Q: What is the target, and where does the binder sit on it?

A: The target is galectin-related protein. The binder, a nanobody, is modelled against a patch of its strands and neighboring loops. All structures and binding outcomes here are computed predictions, not measurements.

Q: Here is the target sequence: MAGSLVESEALQMGVRRLSSPLTSPVQAEVYFPRLTVPFCGHIKGGMRPGKKILIMGIVNLEPKSFDIRLTCGDSEDPAADIAIELRAEFADKQLLRNACVSGKWGEEESAIPYFPFIADQPFRVEIHCEHPRLRIFVDGHQLFDFYHRVETLSAINTIKINGDLQLTKLG

And here is the starting nanobody, our first parent sequence: EVQLVESGGGLVQPGGSLTLSCAASGFTISGYTMAWYRQAPGKKRELVAYIFDDGETDYMKSVKGRFTISRDNAKNSVYLQMNSLRAEDTAVYYCAAKAIRSSDTYWGQGTLVTVSS

Predicted starting complex, target first:
């Protein structure tokens, strides 16, 4: 049996804010057969300026942590580069960001104006790619940005989500 | 004083419909994510539907297509239209508000919905 994710789910680029997620006229670009955590999905065409990723979910009742990673593929040996890891730590209410390039973690960034994740509550994370940086929105408000450390944006083609949350929508 | 007051619960037959209302006072729901939760006897409370400040919504799988959440910021109110009700929808329904810029969360006291033939 495969010890890795055997199902890949493509994220549709450019999914707009929609009031009815089931009535969207989605072409064959988006495939969501299952939204289970741990999750591994494909970013069609990779990241590029103008790309937006939408992640909606519900924080578990007794959460310890969760993470969202954008990676350059899903290889474990050699380990794929991690263009950004967003890691929520509930005990101390930190939202930590870093990158791992060629096996080496860079400087961790931690500044936020507030911690937006609450146990048993819904959330919406948007990752907006611009030329110099990613802009991270939670519940419609920008929380921070993260300047690119992986310069070949189109290589950033995989999203992985792990930890103490349930996924309800990806786009 | 901050309050969320639910109304509109009651007894309804399977296949019937109900509209739940949640009136907020002491704060404005602008700047809050609003949600409906439910708790059936002997079960953990679960999220049913939610609506962000910009109007984007989502639903738990078992109610998608049958329930519709809406908000009216001018009336400081949130609604849950429940159609095609089933016995498993029987629960106390709670309105909740999550502040976008803080960890603050407000809860109502709940309204009972009973679906029984």
């Amino acid at each position: 049996m495969a010890g890795s994710l055997v199902e890949s789910e493509a994220l549709q680029m450019g999914v707009r804010r929609l009031s009815s997620p089931l009535t969207s006229p989605v072409q064959a670009e988006v495939y969501f057969p299952r939204l289970t955590v741990p999750f591994c999905g494909h970013i069609k065409g990779g990241m590029r300026p103008g790309k937006k990723i939408l992640i909606m979910g519900i924080v578990n009742l007794e959460p310890k942590s969760f993470d969202i990673r954008l990676t350059c593929g899903d290889s474990e040996d050699p380990a794929a580069d991690i263009a950004i890891e967003l890691r929520a730590e509930f005990a101390d209410k930190q939202l930590l960001r870093n990158a791992c390039v060629s096996g080496k973690w860079g400087e961790e960034e931690s500044a936020i104006p507030y911690f937006p994740f609450i146990a048993d509550q819904p959330f919406r994370v948007e990752i907006h790619c611009e030329h110099p940086r990613l802009r991270i929105f939670v519940d419609g408000h920008q929380l921070f940005d993260f300047y690119h450390r992986v310069e070949t944006l189109s290589a950033i083609n995989t999203i992985k989500i792990n930890g103490d949350l349930q996924l309800t929508k990806l786009g | 004083e901050v309050q969320l007051v639910e109304s509109g619960g009651g007894l309804v037959q399977p296949g019937g419909s109900l509209t739940l209302s949640c009136a907020a006072s002491g704060f404005t729901i602008s700047g809050y994510t609003m949600a409906w939760y439910r708790q059936a006897p002997g079960k953990k409370r679960e999220l049913v539907a939610y609506i962000f400040d910009d109007g984007e919504t989502d639903y738990m799988k078992s109610v998608k297509g049958r329930f519709t959440i809406s908000r009216d910021n001018a009336k400081n109110s949130v609604y849950l239209q429940m159609n095609s009700l089933r016995a498993e929808d029987t629960a106390v329904y709670y309105c909740a508000a999550k502040a976008i810029r803080s960890s603050d969360t407000y809860w109502g006291q709940g309204t009972l919905v009973t679906v029984s033939s």

Numbering is sequential along each chain, with no antibody scheme. Would E56→D, in the binder's CDR2, disrupt binding?

A: No, predicted binding looks undisturbed. E56 rests against target M56 and forms salt bridges with target R124 and K169. The shorter aspartate keeps the negative charge but reaches only R124, which suggests the other contacts are dispensable. The parent sequence keeps E56.

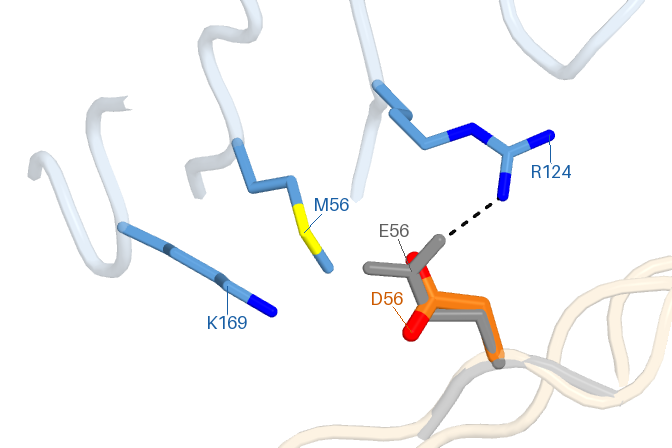
E56→D near target M56, R124 and K169, with the old binder laid onto the new pose, the old side chain gray, the new one orange and target residues blue. Here and below, any dashes link polar atoms that lie close in one sampled model; the description keeps to bonds found in a majority of the models.

Q: Does Y50→H, also in CDR2, make the nanobody bind better?

A: No, it is predicted to bind worse. Y50 lies against target M56 and P122 and hydrogen-bonds to target T168. The variant has no reliable pose, but histidine is smaller and more polar, so it probably matches neither the packing nor the reach of tyrosine. Y50 stays.

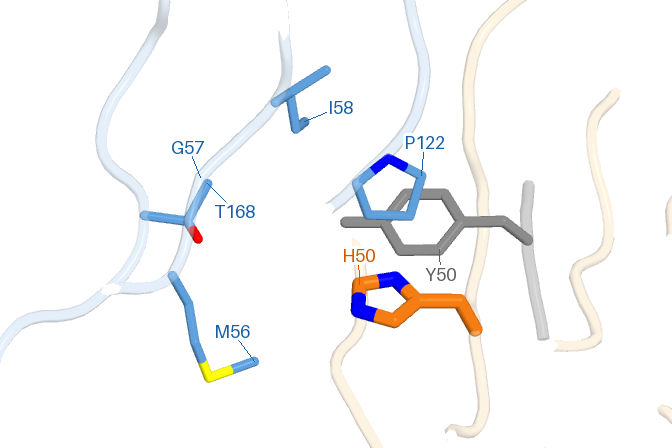
Y50→H beside target M56, G57, I58, P122 and T168.

Q: Is there any binding benefit from D104→V in CDR3?

A: Neither benefit nor harm is predicted. Aspartate and valine both just graze target I118, so trading a charge for a hydrophobic group seems to matter little here. The substitution is not carried forward.

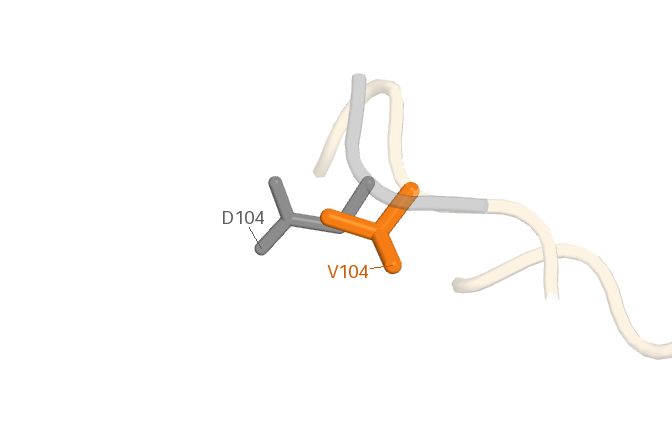
D104→V, with no target residue close enough to be drawn.

Q: Would T105→S in CDR3 count as an affinity-maturing substitution?

A: Yes, predicted affinity rises sharply. Serine lacks threonine's methyl group, yet both only brush target I118 and Q121, so local contacts don't explain the gain. Elsewhere, the backbone of binder I100 gains a hydrogen bond to target Y114, and binder S103 gains one to the backbone of target F115, while I100 loses its packing against target H141. Removing the branch may let the loop settle more favorably. This variant becomes the parent sequence.

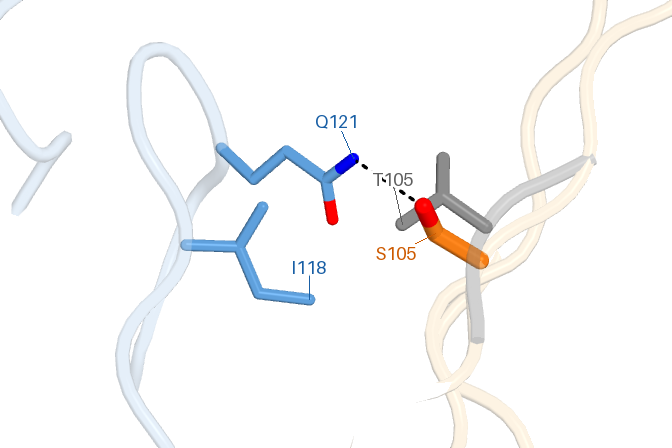
T105→S beside target I118 and Q121.

Q: Is D58→I in CDR2 likely to make the binder stickier?

A: No, it is expected to be far less sticky. D58 hydrogen-bonds to target T168, whereas isoleucine leans on target M56 and the pose shifts. Binder Y50 gains a hydrogen bond to the backbone of target P122 but loses its contacts with M56 and T168, and binder I100 comes away from target D139. The aspartate may help keep the wider interface aligned, and it is retained.

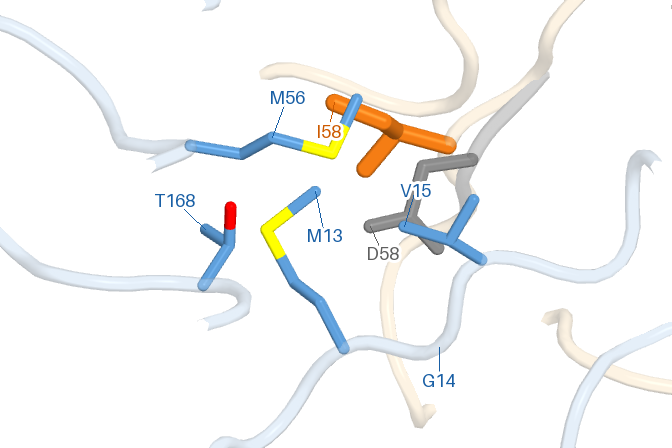
D58→I near target M13, G14, V15, M56 and T168, with the old binder laid onto the new pose.

Q: Would R101→P in CDR3 disrupt binding?

A: Yes, the predicted disruption is severe. R101 lies against target H141, while the proline variant cannot be placed with confidence. Proline removes the long side chain and restricts the backbone, and either could be responsible. The parent sequence keeps R101.

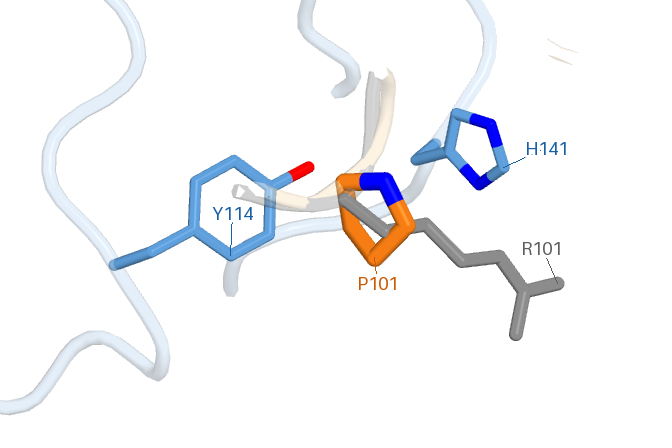
R101→P beside target Y114 and H141.

Q: Does K98→H, in the same loop, improve binding?

A: No, modelled binding is far worse. K98 runs along target I118 and Q121, hydrogen-bonds to the target backbone at P116 and P122, and forms a salt bridge with target D139. The variant's pose is uncertain, but a shorter, mostly uncharged ring is unlikely to reproduce that network. K98 stays.

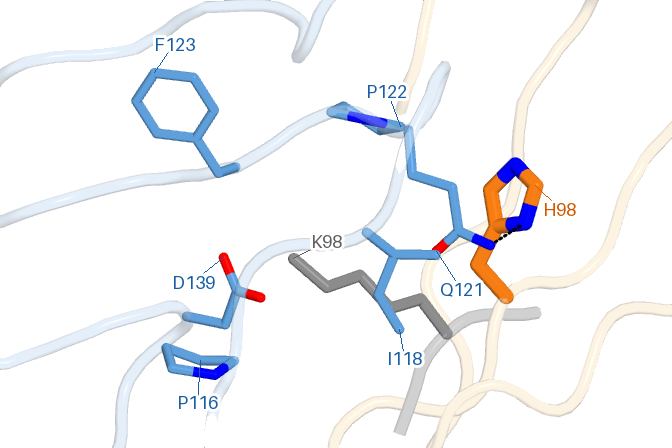
K98→H among target P116, I118, Q121, P122, F123 and D139.

Q: Any benefit from K98→N?

A: None, it is a major predicted liability, and no dependable pose emerges. Asparagine can donate hydrogen bonds, but it lacks lysine's length and has no charge to pair with target D139. Polarity alone appears insufficient, and the parent sequence is unchanged.

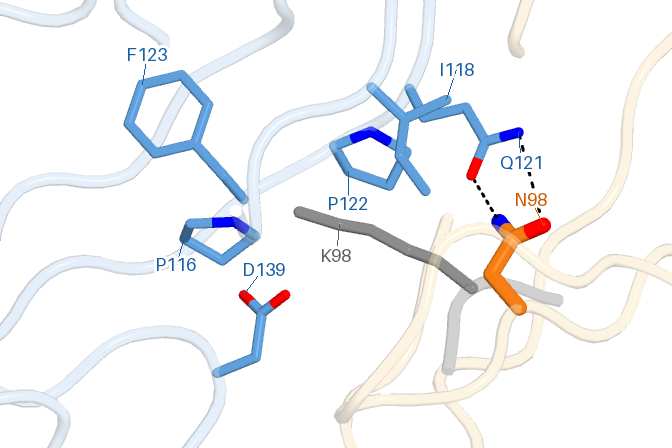
K98→N among target P116, I118, Q121, P122, F123 and D139.

Q: Would E56→F in CDR2 mature affinity?

A: No, it erodes predicted affinity. Phenylalanine packs against target M56 and R124 but gives up the salt bridges to R124 and K169. Packing also appears elsewhere, as binder F52, I100 and R101 meet target D139, H141 and Y114, respectively. Since aspartate is tolerated here, negative charge seems worth more than extra packing. E56 is kept.

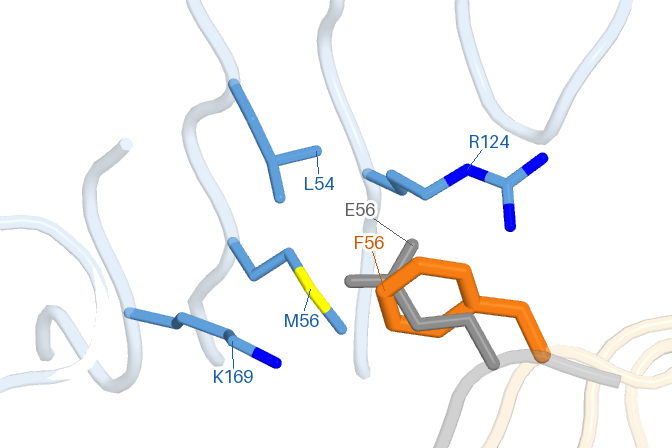
E56→F beside target L54, M56, R124 and K169.

Q: Is K98→I in CDR3 likely to give a stickier binder?

A: No, the prediction is a much less sticky one, without a trustworthy pose. Isoleucine might mimic lysine's hydrocarbon stem beside target I118, but its side chain can neither hydrogen-bond to the target backbone nor pair with target D139. The lysine remains.

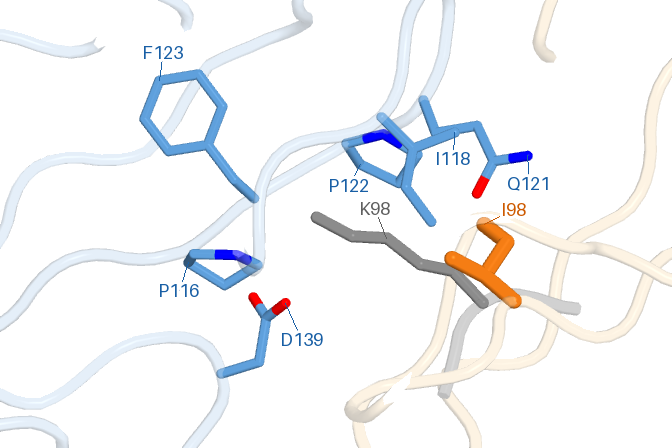
K98→I among target P116, I118, Q121, P122, F123 and D139.

Q: Would S103→V in CDR3 disrupt binding?

A: Yes, computed binding falls steeply. In the parent sequence, S103 hydrogen-bonds to the backbone of target F115. Valine has no hydroxyl and adds bulk, a plausible cause, though the variant's placement is too uncertain to confirm it. S103 stays.

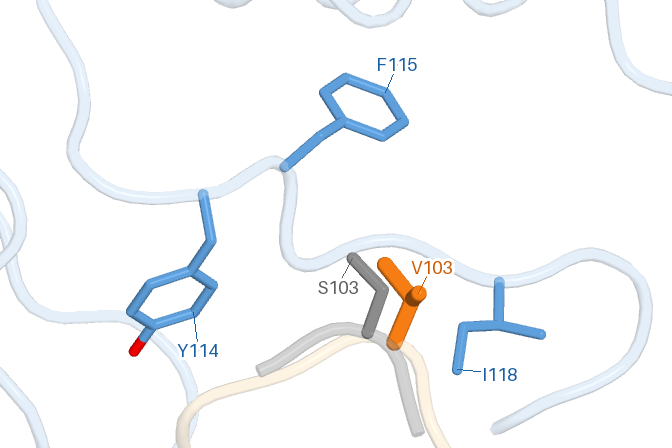
S103→V beside target Y114, F115 and I118.

Q: Does K98→V make the nanobody bind better?

A: No, it is predicted to bind far worse, again with no reliable pose, and it is set aside. Valine is short and nonpolar. Together with histidine, asparagine and isoleucine, it suggests that engaging the target's backbone and D139 takes both length and a positive tip.

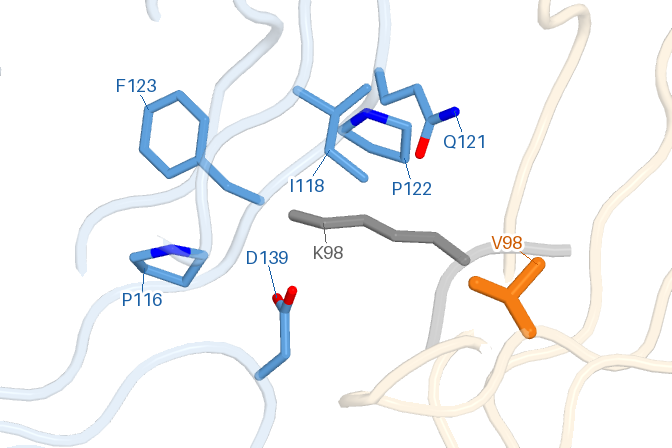
K98→V among target P116, I118, Q121, P122, F123 and D139.

Q: Any binding benefit from D53→S in CDR2?

A: Yes, a predicted benefit. Neither residue touches the target consistently, so contacts don't explain it. Removing a negative charge near target D139 might ease repulsion, but that is conjecture. S53 joins S105 in the parent sequence.

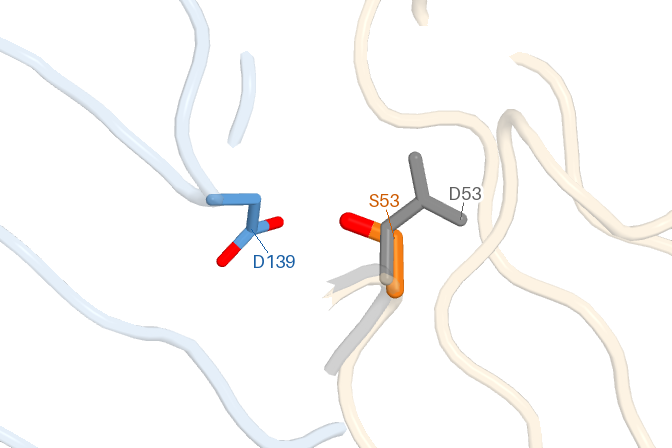
D53→S with target D139.

Q: Would S103→I in CDR3 be considered affinity-maturing?

A: No, predicted affinity drops greatly, and the variant has no convincing pose. Like valine, isoleucine cannot supply serine's hydrogen bond to the backbone of target F115, and its branched side chain may crowd the loop. The parent sequence keeps S103.

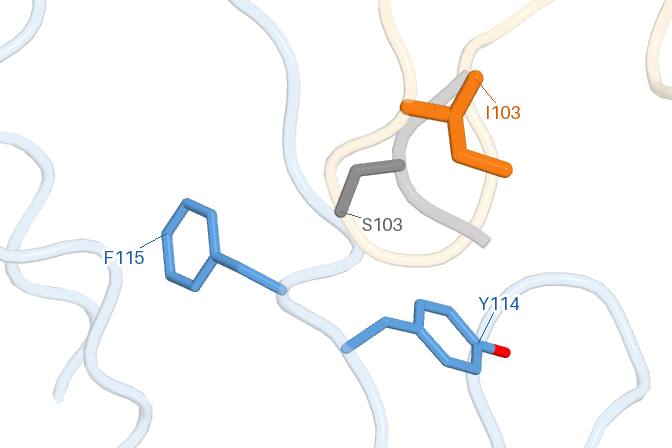
S103→I near target Y114 and F115, with the variant laid onto the earlier design's pose.

Q: Is T33→V in CDR1 likely to make the binder stickier?

A: Yes, it is expected to be stickier. T33 only skims target P122 and D139, whereas valine packs against D139. Replacing a hydroxyl with a methyl preserves the shape and may give a snugger fit against that residue's carbon atoms. The substitution is carried forward.

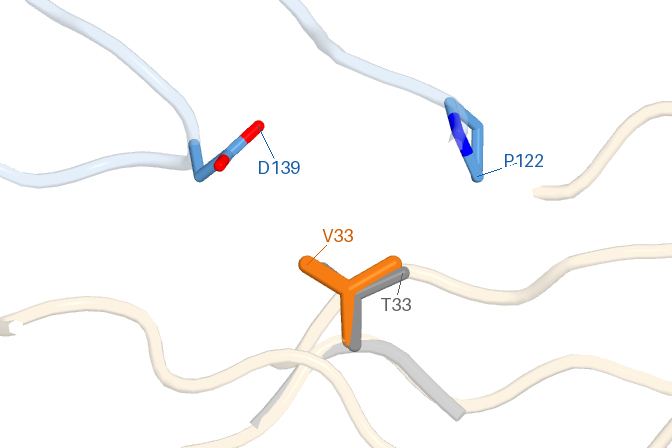
T33→V beside target P122 and D139.

Q: Which variant ranks best overall?

A: The one combining T33→V, D53→S and T105→S: EVQLVESGGGLVQPGGSLTLSCAASGFTISGYVMAWYRQAPGKKRELVAYIFSDGETDYMKSVKGRFTISRDNAKNSVYLQMNSLRAEDTAVYYCAAKAIRSSDSYWGQGTLVTVSS

It is predicted to bind far better than the start, with a confidently modelled interface. In that complex, binder S105 hydrogen-bonds to target Q121, and the binder's framework R45 forms a salt bridge with target D120.

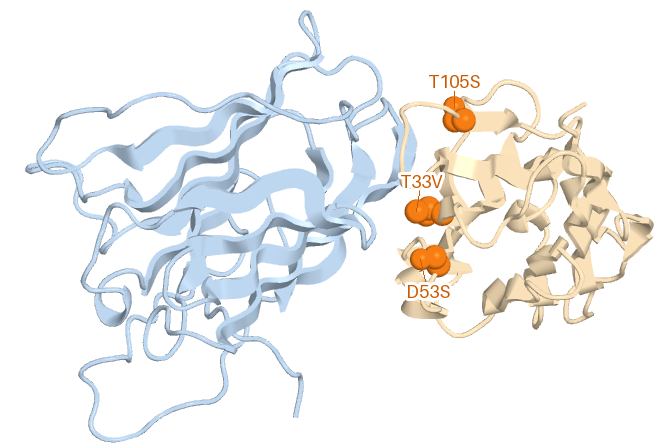
The whole final complex, with the target pale blue, the binder pale orange and the side chains that differ from the start as orange spheres.

Q: So what does this target want from a binder?

A: In CDR3, the predictions favor a long, positive K98 reaching the target's backbone and D139, a small, polar S103 bonding to the backbone of target F115, and R101 against target H141. Serine is strongly preferred to threonine at binder position 105, perhaps for loop shape.

In CDR2, they favor Y50 and D58 hydrogen-bonding to target T168, and an acidic residue at position 56 facing target R124. Serine at binder position 53 and valine at 33 also help. Binder L47 and F52 supply packing, while binder Y37 and D54 add polar contacts, though no variant tests them.

The predictions argue against shorter, neutral replacements for the binder's K98, branched hydrophobic residues at 58 or 103, proline at 101, histidine at 50 and phenylalanine at 56. Added hydrophobicity fares acceptably or well at 104 and 33, where the original residue hardly meets the target, and poorly wherever it replaces a hydrogen bond or salt bridge across the interface.